Client: The target is a CSD domain-containing protein: MATVKGTVKWFNSRKGFGFINSEEGTDIFVHYTALSGRDDEYKTLNENDKVEFEIVEGQKGPQASNVVVTEKAPPNPYNSGGKRDFRF

The starting antibody Fv, numbered sequentially along each chain, is: VH: QVQLVQSGAEMKKPGSSVKVSCKASGGSLYIAASDWVRQAPGQGLEWMGGIIAILDATKYAEKFQGRLTITADRATNTAYMELSSLRFEDTAIYYCAREKVGRYFTIPLGYWGQGTLVTVSS VL: DIVMTQSPLSLPVTPGEPASISCRSNQSLVNSNGITYLNWYLQRPGQSPQVLIYFASKRAPGVPDRFSGSGSGTDFTLKISRVEAEDVGVYYCMQDFNSPFTFGPGTKVDIK

Folding the sequences together gives this model.
Amino acid sequence: MATVKGTVKWFNSRKGFGFINSEEGTDIFVHYTALSGRDDEYKTLNENDKVEFEIVEGQKGPQASNVVVTEKAPPNPYNSGGKRDFRF
Amino acid sequence: QVQLVQSGAEMKKPGSSVKVSCKASGGSLYIAASDWVRQAPGQGLEWMGGIIAILDATKYAEKFQGRLTITADRATNTAYMELSSLRFEDTAIYYCAREKVGRYFTIPLGYWGQGTLVTVSS
Amino acid sequence: DIVMTQSPLSLPVTPGEPASISCRSNQSLVNSNGITYLNWYLQRPGQSPQVLIYFASKRAPGVPDRFSGSGSGTDFTLKISRVEAEDVGVYYCMQDFNSPFTFGPGTKVDIK
């Protein structure tokens, strides 16, 4: 279990997923359920957040697990929504 | 820019099925929401359902649950809808639409196909 | 389901005059984060719909500034400051706050 560092490339708060650009230079899928914290908390990421995480094998390839924000980027007003996405 | 091109008009009998395609000439269908909206003659717009392919996630309006299937083919950047057990009241123009995503916005139904007329008659 | 209504359903206009269209929802469309999930679309005769306004008041890219949206909660307005001939068509409000997405019945804007 190796901890990987990366920077959030983008994350759509409403849909609950995005991508992390790892320090190794690859884009890693992240779902909001992989973020640290309580399951009943709203969990999200912002573009340019610095993160640490583990890579696990998912159904559709590698994905991030146990994601912890180590440095918060300034939030943008567009991406300040809750987790509600009625499509999913 | 994204352009959505739909398959051609269909003439169908009650009880049959129709499958309509929607090919995009840009943008990735895999990460963008794709939706289907229909319009009966002289009527307004009705949302039918949508898909976000990377999540394996589909959602259907309750009235179509059980007879509507929305799928996506990543390799061809094409979304599909299939409506089974067709009735006379399913006669409509069927539109595909795709969200328009920018750095500071996500606009639902931001791109639209040209529409596909499906006529259900005996 | 969220019910969307519009008033008027038919709006005859003279080019150069302002126009105003009302839309109402039977539930609030404002998320706890302050974002309002109300959109406006225009369908010109014989054409596919196109987006005009999102987040109740933001113009989509390429939409002329004569179009403006306003409102909050359950009561929304689309304004056209000076109607042009190309603005003829049916205007729909639509909510994407909850499933299913629902449209208003449309407001037909036509030349007098």

Consultant: Every structure here is computed, so each effect on binding is a prediction rather than a measurement.

Client: The first round is HC D35L+A57V. D35 forms a salt bridge with target R87, and A57 rests against target F88. What happens?

Consultant: Predicted affinity falls sharply, and no reliable pose emerges. Leucine cannot pair with arginine's charge, and valine may crowd F88, so either edit could be responsible.

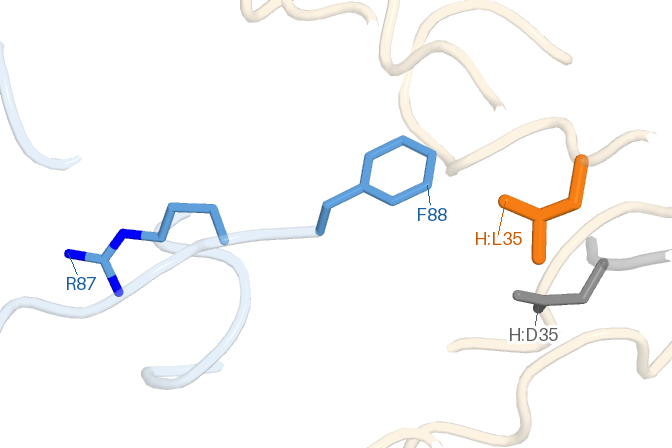
HC D35L near target R87 and F88, with old side chains gray, new ones orange and target residues blue. The close-ups each come from a single predicted structure, whose polar contacts are dashed; a bond that most other predictions lack is treated as absent in the text.

Client: Next is HC R103W with LC D96Q+P100V. R103 pairs with target E47, D96 holds target R14 by a salt bridge and backbone hydrogen bond, and P100 has no stable contact.

Consultant: The modelled interface deteriorates badly, leaving the pose uncertain. Removing charged partners for both E47 and R14 may contribute, as may losing proline's loop constraint.

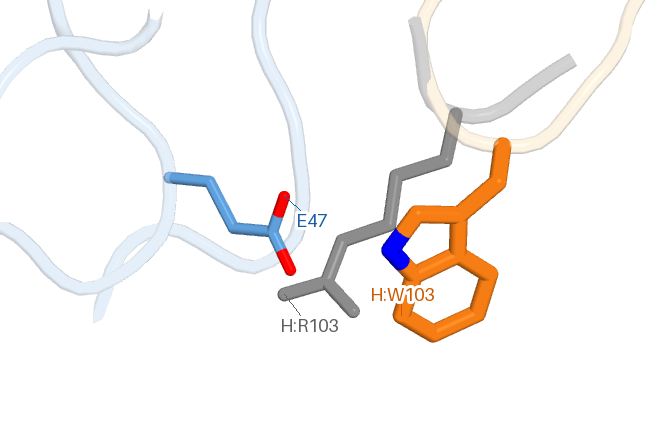
HC R103W near target E47, overlaid on the parent's pose.

Client: What about HC R103K+P108E? R103 bridges to target E47, while P108 makes no lasting contact.

Consultant: This is predicted to boost binding, and it becomes the parent sequence. The contacts don't explain why: K103 has no steady partner, E108 sits near the like-charged target D85, and LC D96 loses its salt bridge to target R14.

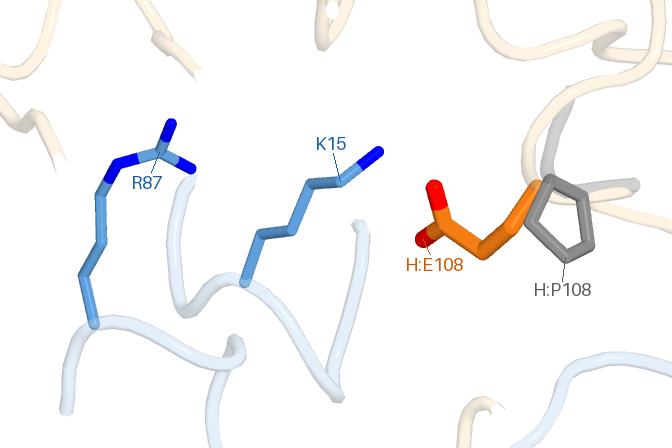
HC P108E with target K15 and R87.

Client: And HC L55R+T58I? L55 lies against target F17 and F29, and T58 grazes target R87.

Consultant: It scores far below the parent sequence, with no dependable pose. Those phenylalanines probably suit a compact hydrophobic neighbor better than a charged one, though T58I may contribute.

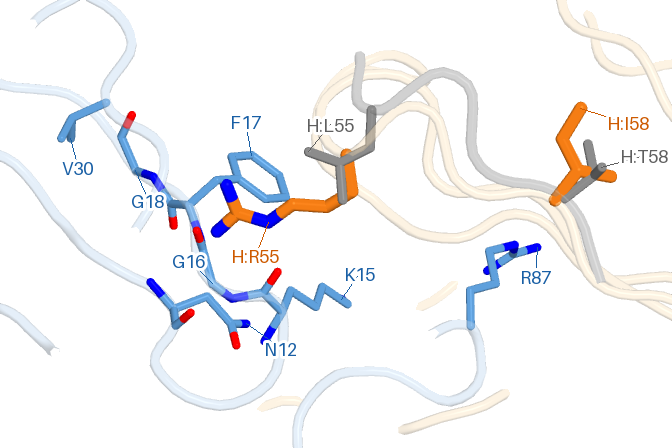
HC L55R+T58I near target F17 and R87, overlaid on the parent's pose.

Client: In LC D96Q+F101Y, D96 has a backbone hydrogen bond with target R14, and F101 leans on target F86.

Consultant: Affinity is expected to drop. Q96 keeps the hydrogen bond, but Y101 leaves F86 and only brushes target D85. Lost aromatic packing is a plausible cause.

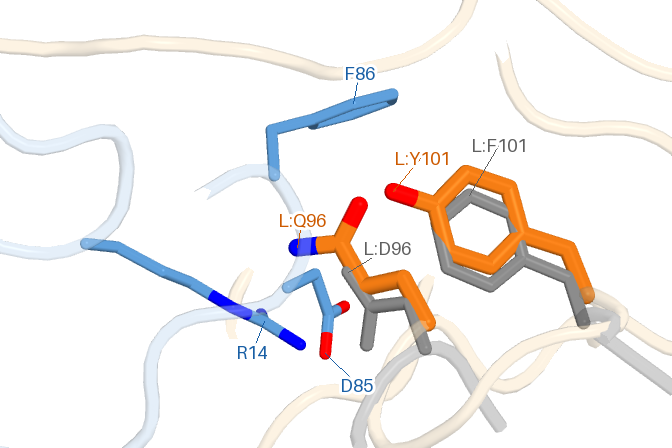
LC F101Y+D96Q with target R14, D85 and F86.

Client: How about HC I54R+E108D? I54 nestles among target F17, F19 and F29, and E108 is near target D85.

Consultant: The pair is predicted to diminish binding greatly, and its placement is unresolved. Arginine likely fits that aromatic cluster poorly, while aspartate shortens the reach of 108 without changing its charge.

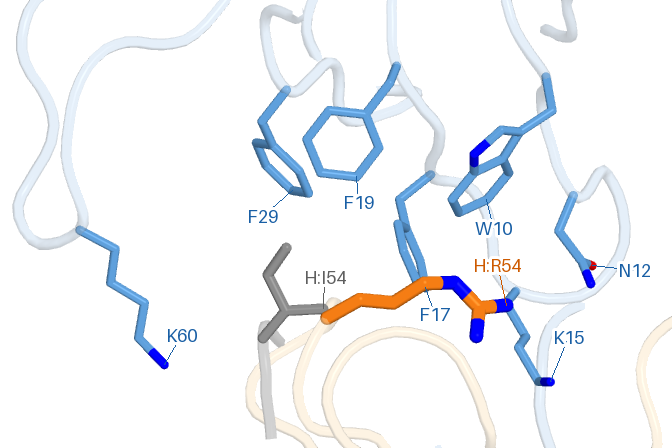
HC I54R near target F17, F19 and F29, overlaid on the parent's pose.

Client: Then comes HC G50E+T106E. G50 lightly touches target R87, and T106 skims target N12 and K15.

Consultant: Predicted affinity plunges, with no trustworthy pose. Although positive target residues are close, there may be too little room for glutamates, especially in place of glycine.

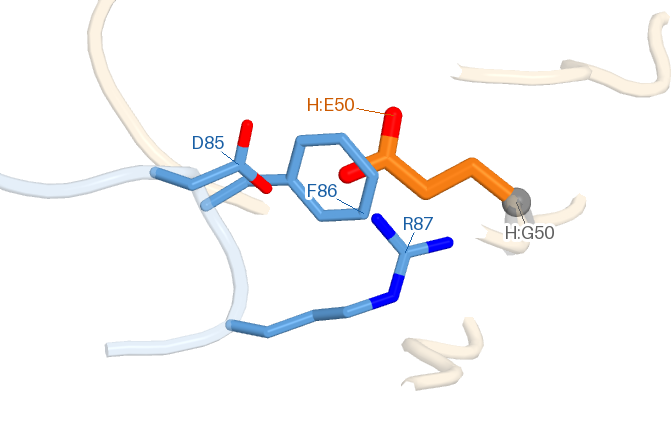
HC G50E near target D85, F86 and R87, overlaid on the parent's pose.

Client: Take HC A57I+E99D with LC S99T. A57 contacts target F88, E99 pairs with target K15, and S99 meets target F86.

Consultant: This scores well below the parent sequence, without a settled pose. Extra bulk beside the phenylalanines or a shorter acid facing K15 could each disturb the fit.

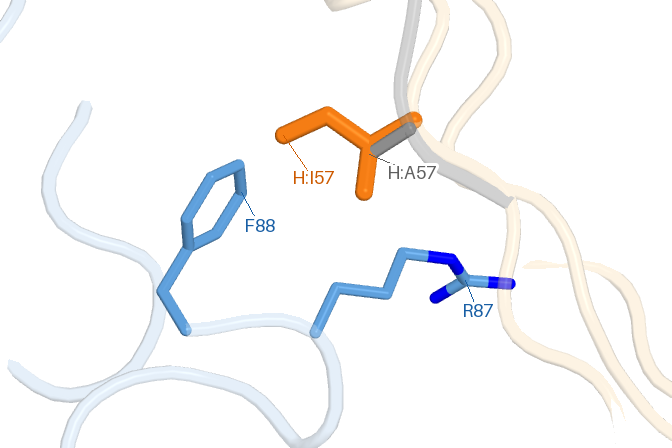
HC A57I near target R87 and F88, overlaid on the parent's pose.

Client: What of HC I52M with LC S99L+F101V? I52 touches target K15, F17 and R87, and both LC residues rest on target F86.

Consultant: The modelled interface deteriorates. M52 trades R87 for target F88, which HC A33 also reaches, and LC D96 regains its salt bridge to target R14. But L99 now packs against R87 and V101 just grazes it, so losing F86 may outweigh those gains.

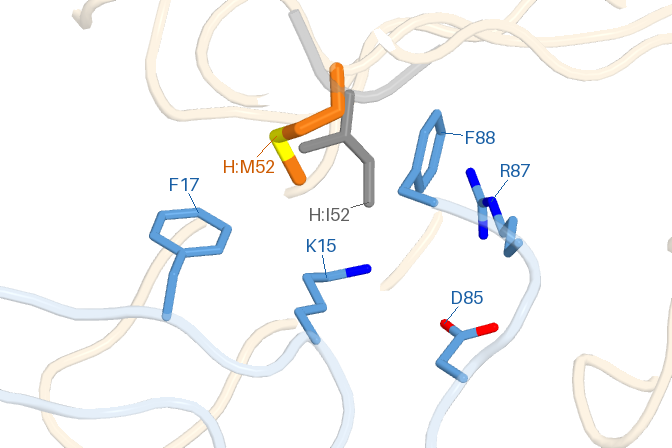
HC I52M with target K15, F17, R87 and F88.

Client: In HC I31F+I54L+Y104K, I31 contacts target W10 and F17, I54 sits in the phenylalanine cluster, and Y104 lies along target N76 and Y78.

Consultant: These are expected to reduce affinity severely, and no convincing pose appears. Both isoleucine replacements stay hydrophobic, so shape may matter, but the new lysine could equally be responsible.

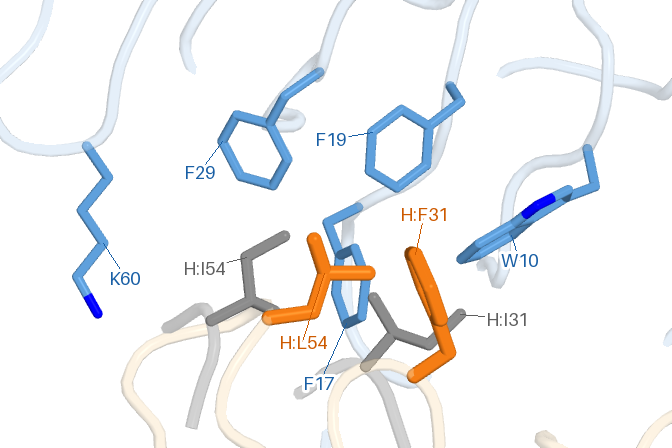
HC I54L+I31F near target W10, F17, F19 and F29, overlaid on the parent's pose.

Client: And HC I54E+L55V? Both original residues touch target F17 and F29, and I54 also reaches target F19.

Consultant: Predicted affinity falls steeply, leaving the pose in doubt. Burying an acid against aromatic rings is probably costly, and valine offers less surface than leucine.

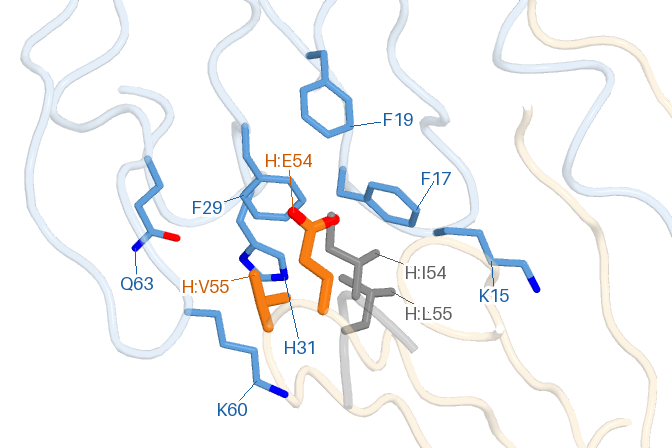
HC L55V+I54E with target F17, F19 and F29.

Client: Next, HC Y30E+Y104D. Y30 lies against target K60, and Y104 against target N76 and Y78.

Consultant: The modelled interface deteriorates greatly, with no clear placement. Tyrosine can pack along a lysine's carbon chain or another ring, which small acids may fail to replace.

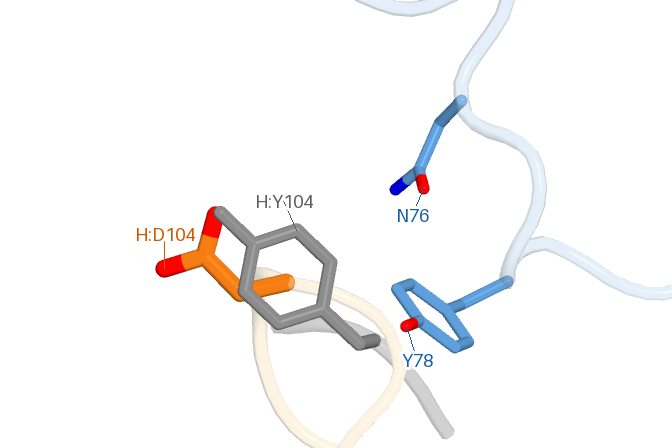
HC Y104D near target N76 and Y78, overlaid on the parent's pose.

Client: What about HC E99I with LC F97L? E99 bridges to target K15, while F97 contacts target K83 and has a backbone hydrogen bond with target R14.

Consultant: A large loss of binding is predicted, and the pose is unreliable. Isoleucine cannot balance K15's charge, and leucine may cover K83 less well.

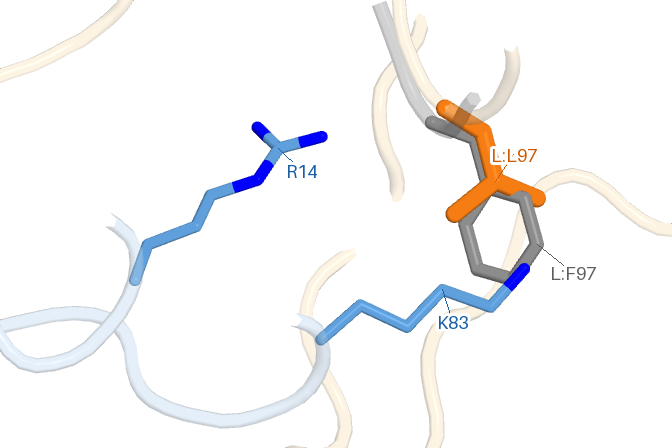
LC F97L near target R14 and K83, overlaid on the parent's pose.

Client: HC I54M+L55F changes the pair facing target F17, F19 and F29. How does it fare?

Consultant: It scores far below the parent sequence and finds no secure pose. Both replacements are hydrophobic, which suggests this patch also demands a particular shape.

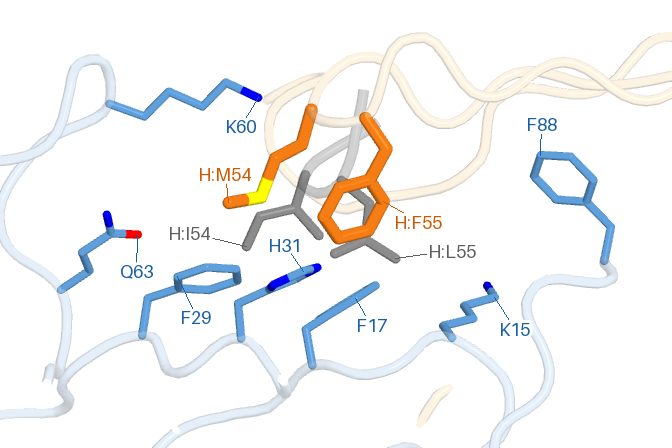
HC L55F+I54M with target F17, F29 and F88.

Client: And HC I54V+A57Y, where I54 meets that same cluster and A57 meets target F88?

Consultant: Expected affinity drops heavily, again without a credible pose. Valine may underfill the cluster, or tyrosine may overfill alanine's space.

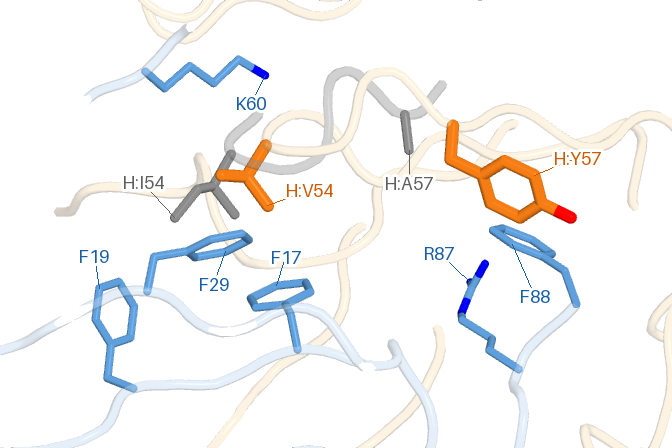
HC I54V+A57Y with target F17, F19, F29 and F88.

Client: Consider HC I52L+Y104S+T106S. I52 touches target K15, F17 and R87, Y104 rests on target N76 and Y78, and T106 brushes target N12 and K15.

Consultant: The modelled interface improves, making this the parent sequence. L52 packs against K15 and target F88, S104 hydrogen-bonds to N76, and S106 keeps its light contacts. Elsewhere, HC A33 reaches F88, HC W47 reaches R87, and LC N33 bonds to the backbone of target S80. The target's tail may seat better, though no edit can take sole credit.

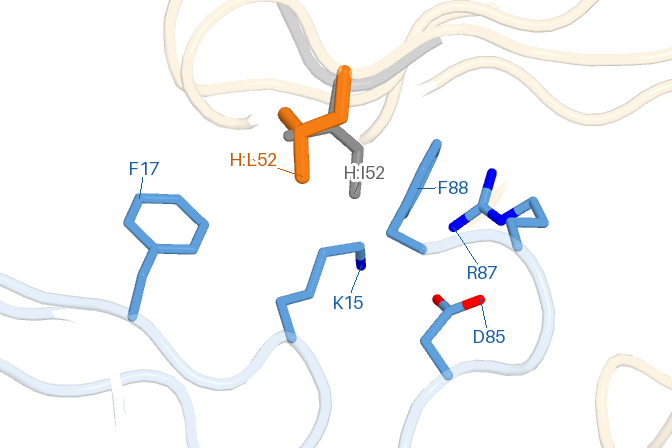
HC I52L with target K15, F17, R87 and F88.

Client: Now HC E99D with LC Y37S. E99 pairs with target K15, and Y37 lies against target R14.

Consultant: This is predicted to diminish binding markedly. D99 keeps the salt bridge, but S37 has no stable contact. HC W47 loses target R87, HC L55 loses target F29, and HC E108 no longer sits near target D85. Removing the ring that supports R14 may loosen the wider fit, though the shorter acid could too.

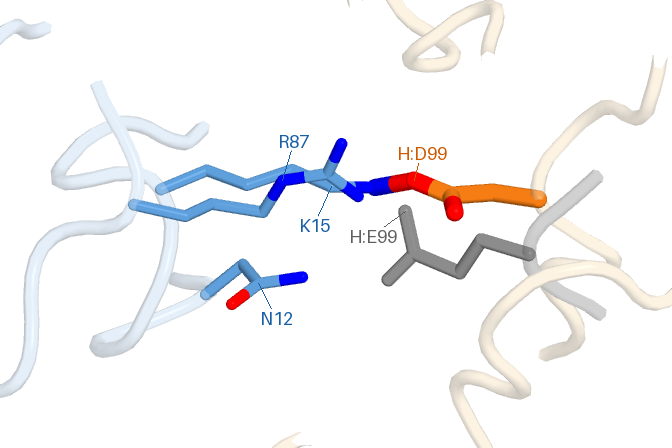
HC E99D with target N12, K15 and R87.

Client: And LC N98Q+S99T? N98 hydrogen-bonds to target K83, and S99 contacts target F86.

Consultant: Predicted affinity falls. Q98 loses that bond and merely grazes target R14, T99 shifts to target R87, and HC W47 loses R87. Even slightly larger side chains seem to unsettle the tail.

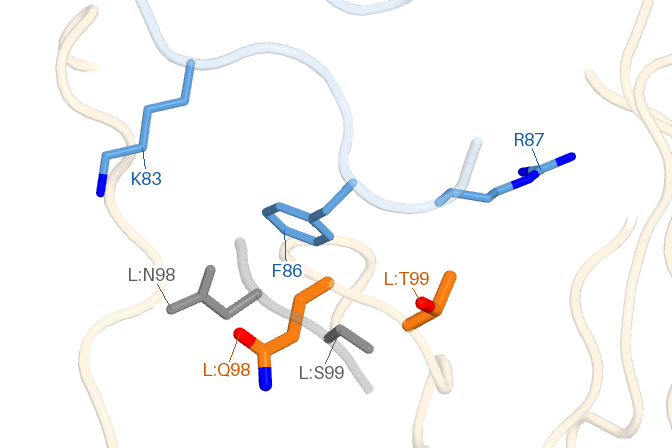
LC N98Q+S99T with target K83, F86 and R87.

Client: Which design is best overall?

Consultant: The one carrying HC I52L+R103K+Y104S+T106S+P108E: VH: QVQLVQSGAEMKKPGSSVKVSCKASGGSLYIAASDWVRQAPGQGLEWMGGILAILDATKYAEKFQGRLTITADRATNTAYMELSSLRFEDTAIYYCAREKVGKSFSIELGYWGQGTLVTVSS VL: DIVMTQSPLSLPVTPGEPASISCRSNQSLVNSNGITYLNWYLQRPGQSPQVLIYFASKRAPGVPDRFSGSGSGTDFTLKISRVEAEDVGVYYCMQDFNSPFTFGPGTKVDIK

It scores far above the start, with a moderately confident interface. In this final model, HC K103 does pair with target E47, and HC E108 bridges to target K15 and R87, which may offset its closeness to target D85.

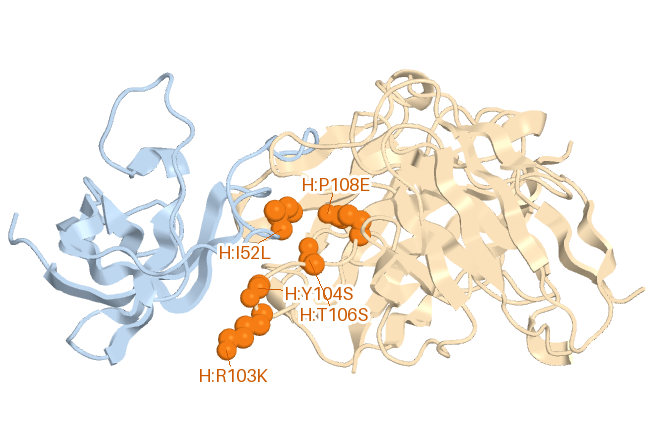
The final complex, with target pale blue, binder pale orange and side chains differing from the start as orange spheres.

Client: So what does this target want from a binder?

Consultant: The predictions favor branched hydrophobic residues, HC I54 and L55, against target F17, F19 and F29, with HC L52 and small A57 beside target F88. They favor complementary charges: HC D35, E99 and E108 around target R87 and K15, HC D56 at target K60, and HC K103 at target E47. Aromatic LC Y37 and F101 support target R14 and F86, while small polar HC S104, LC N98 and LC S99 suit target N76, K83 and F86, respectively.

They disfavor charging or reshaping HC 54 and 55, enlarging HC 57, adding acids at HC 50 and 106, and giving up contact with target R14 or F86. Since these edits all come in combinations, each single-position preference remains an inference.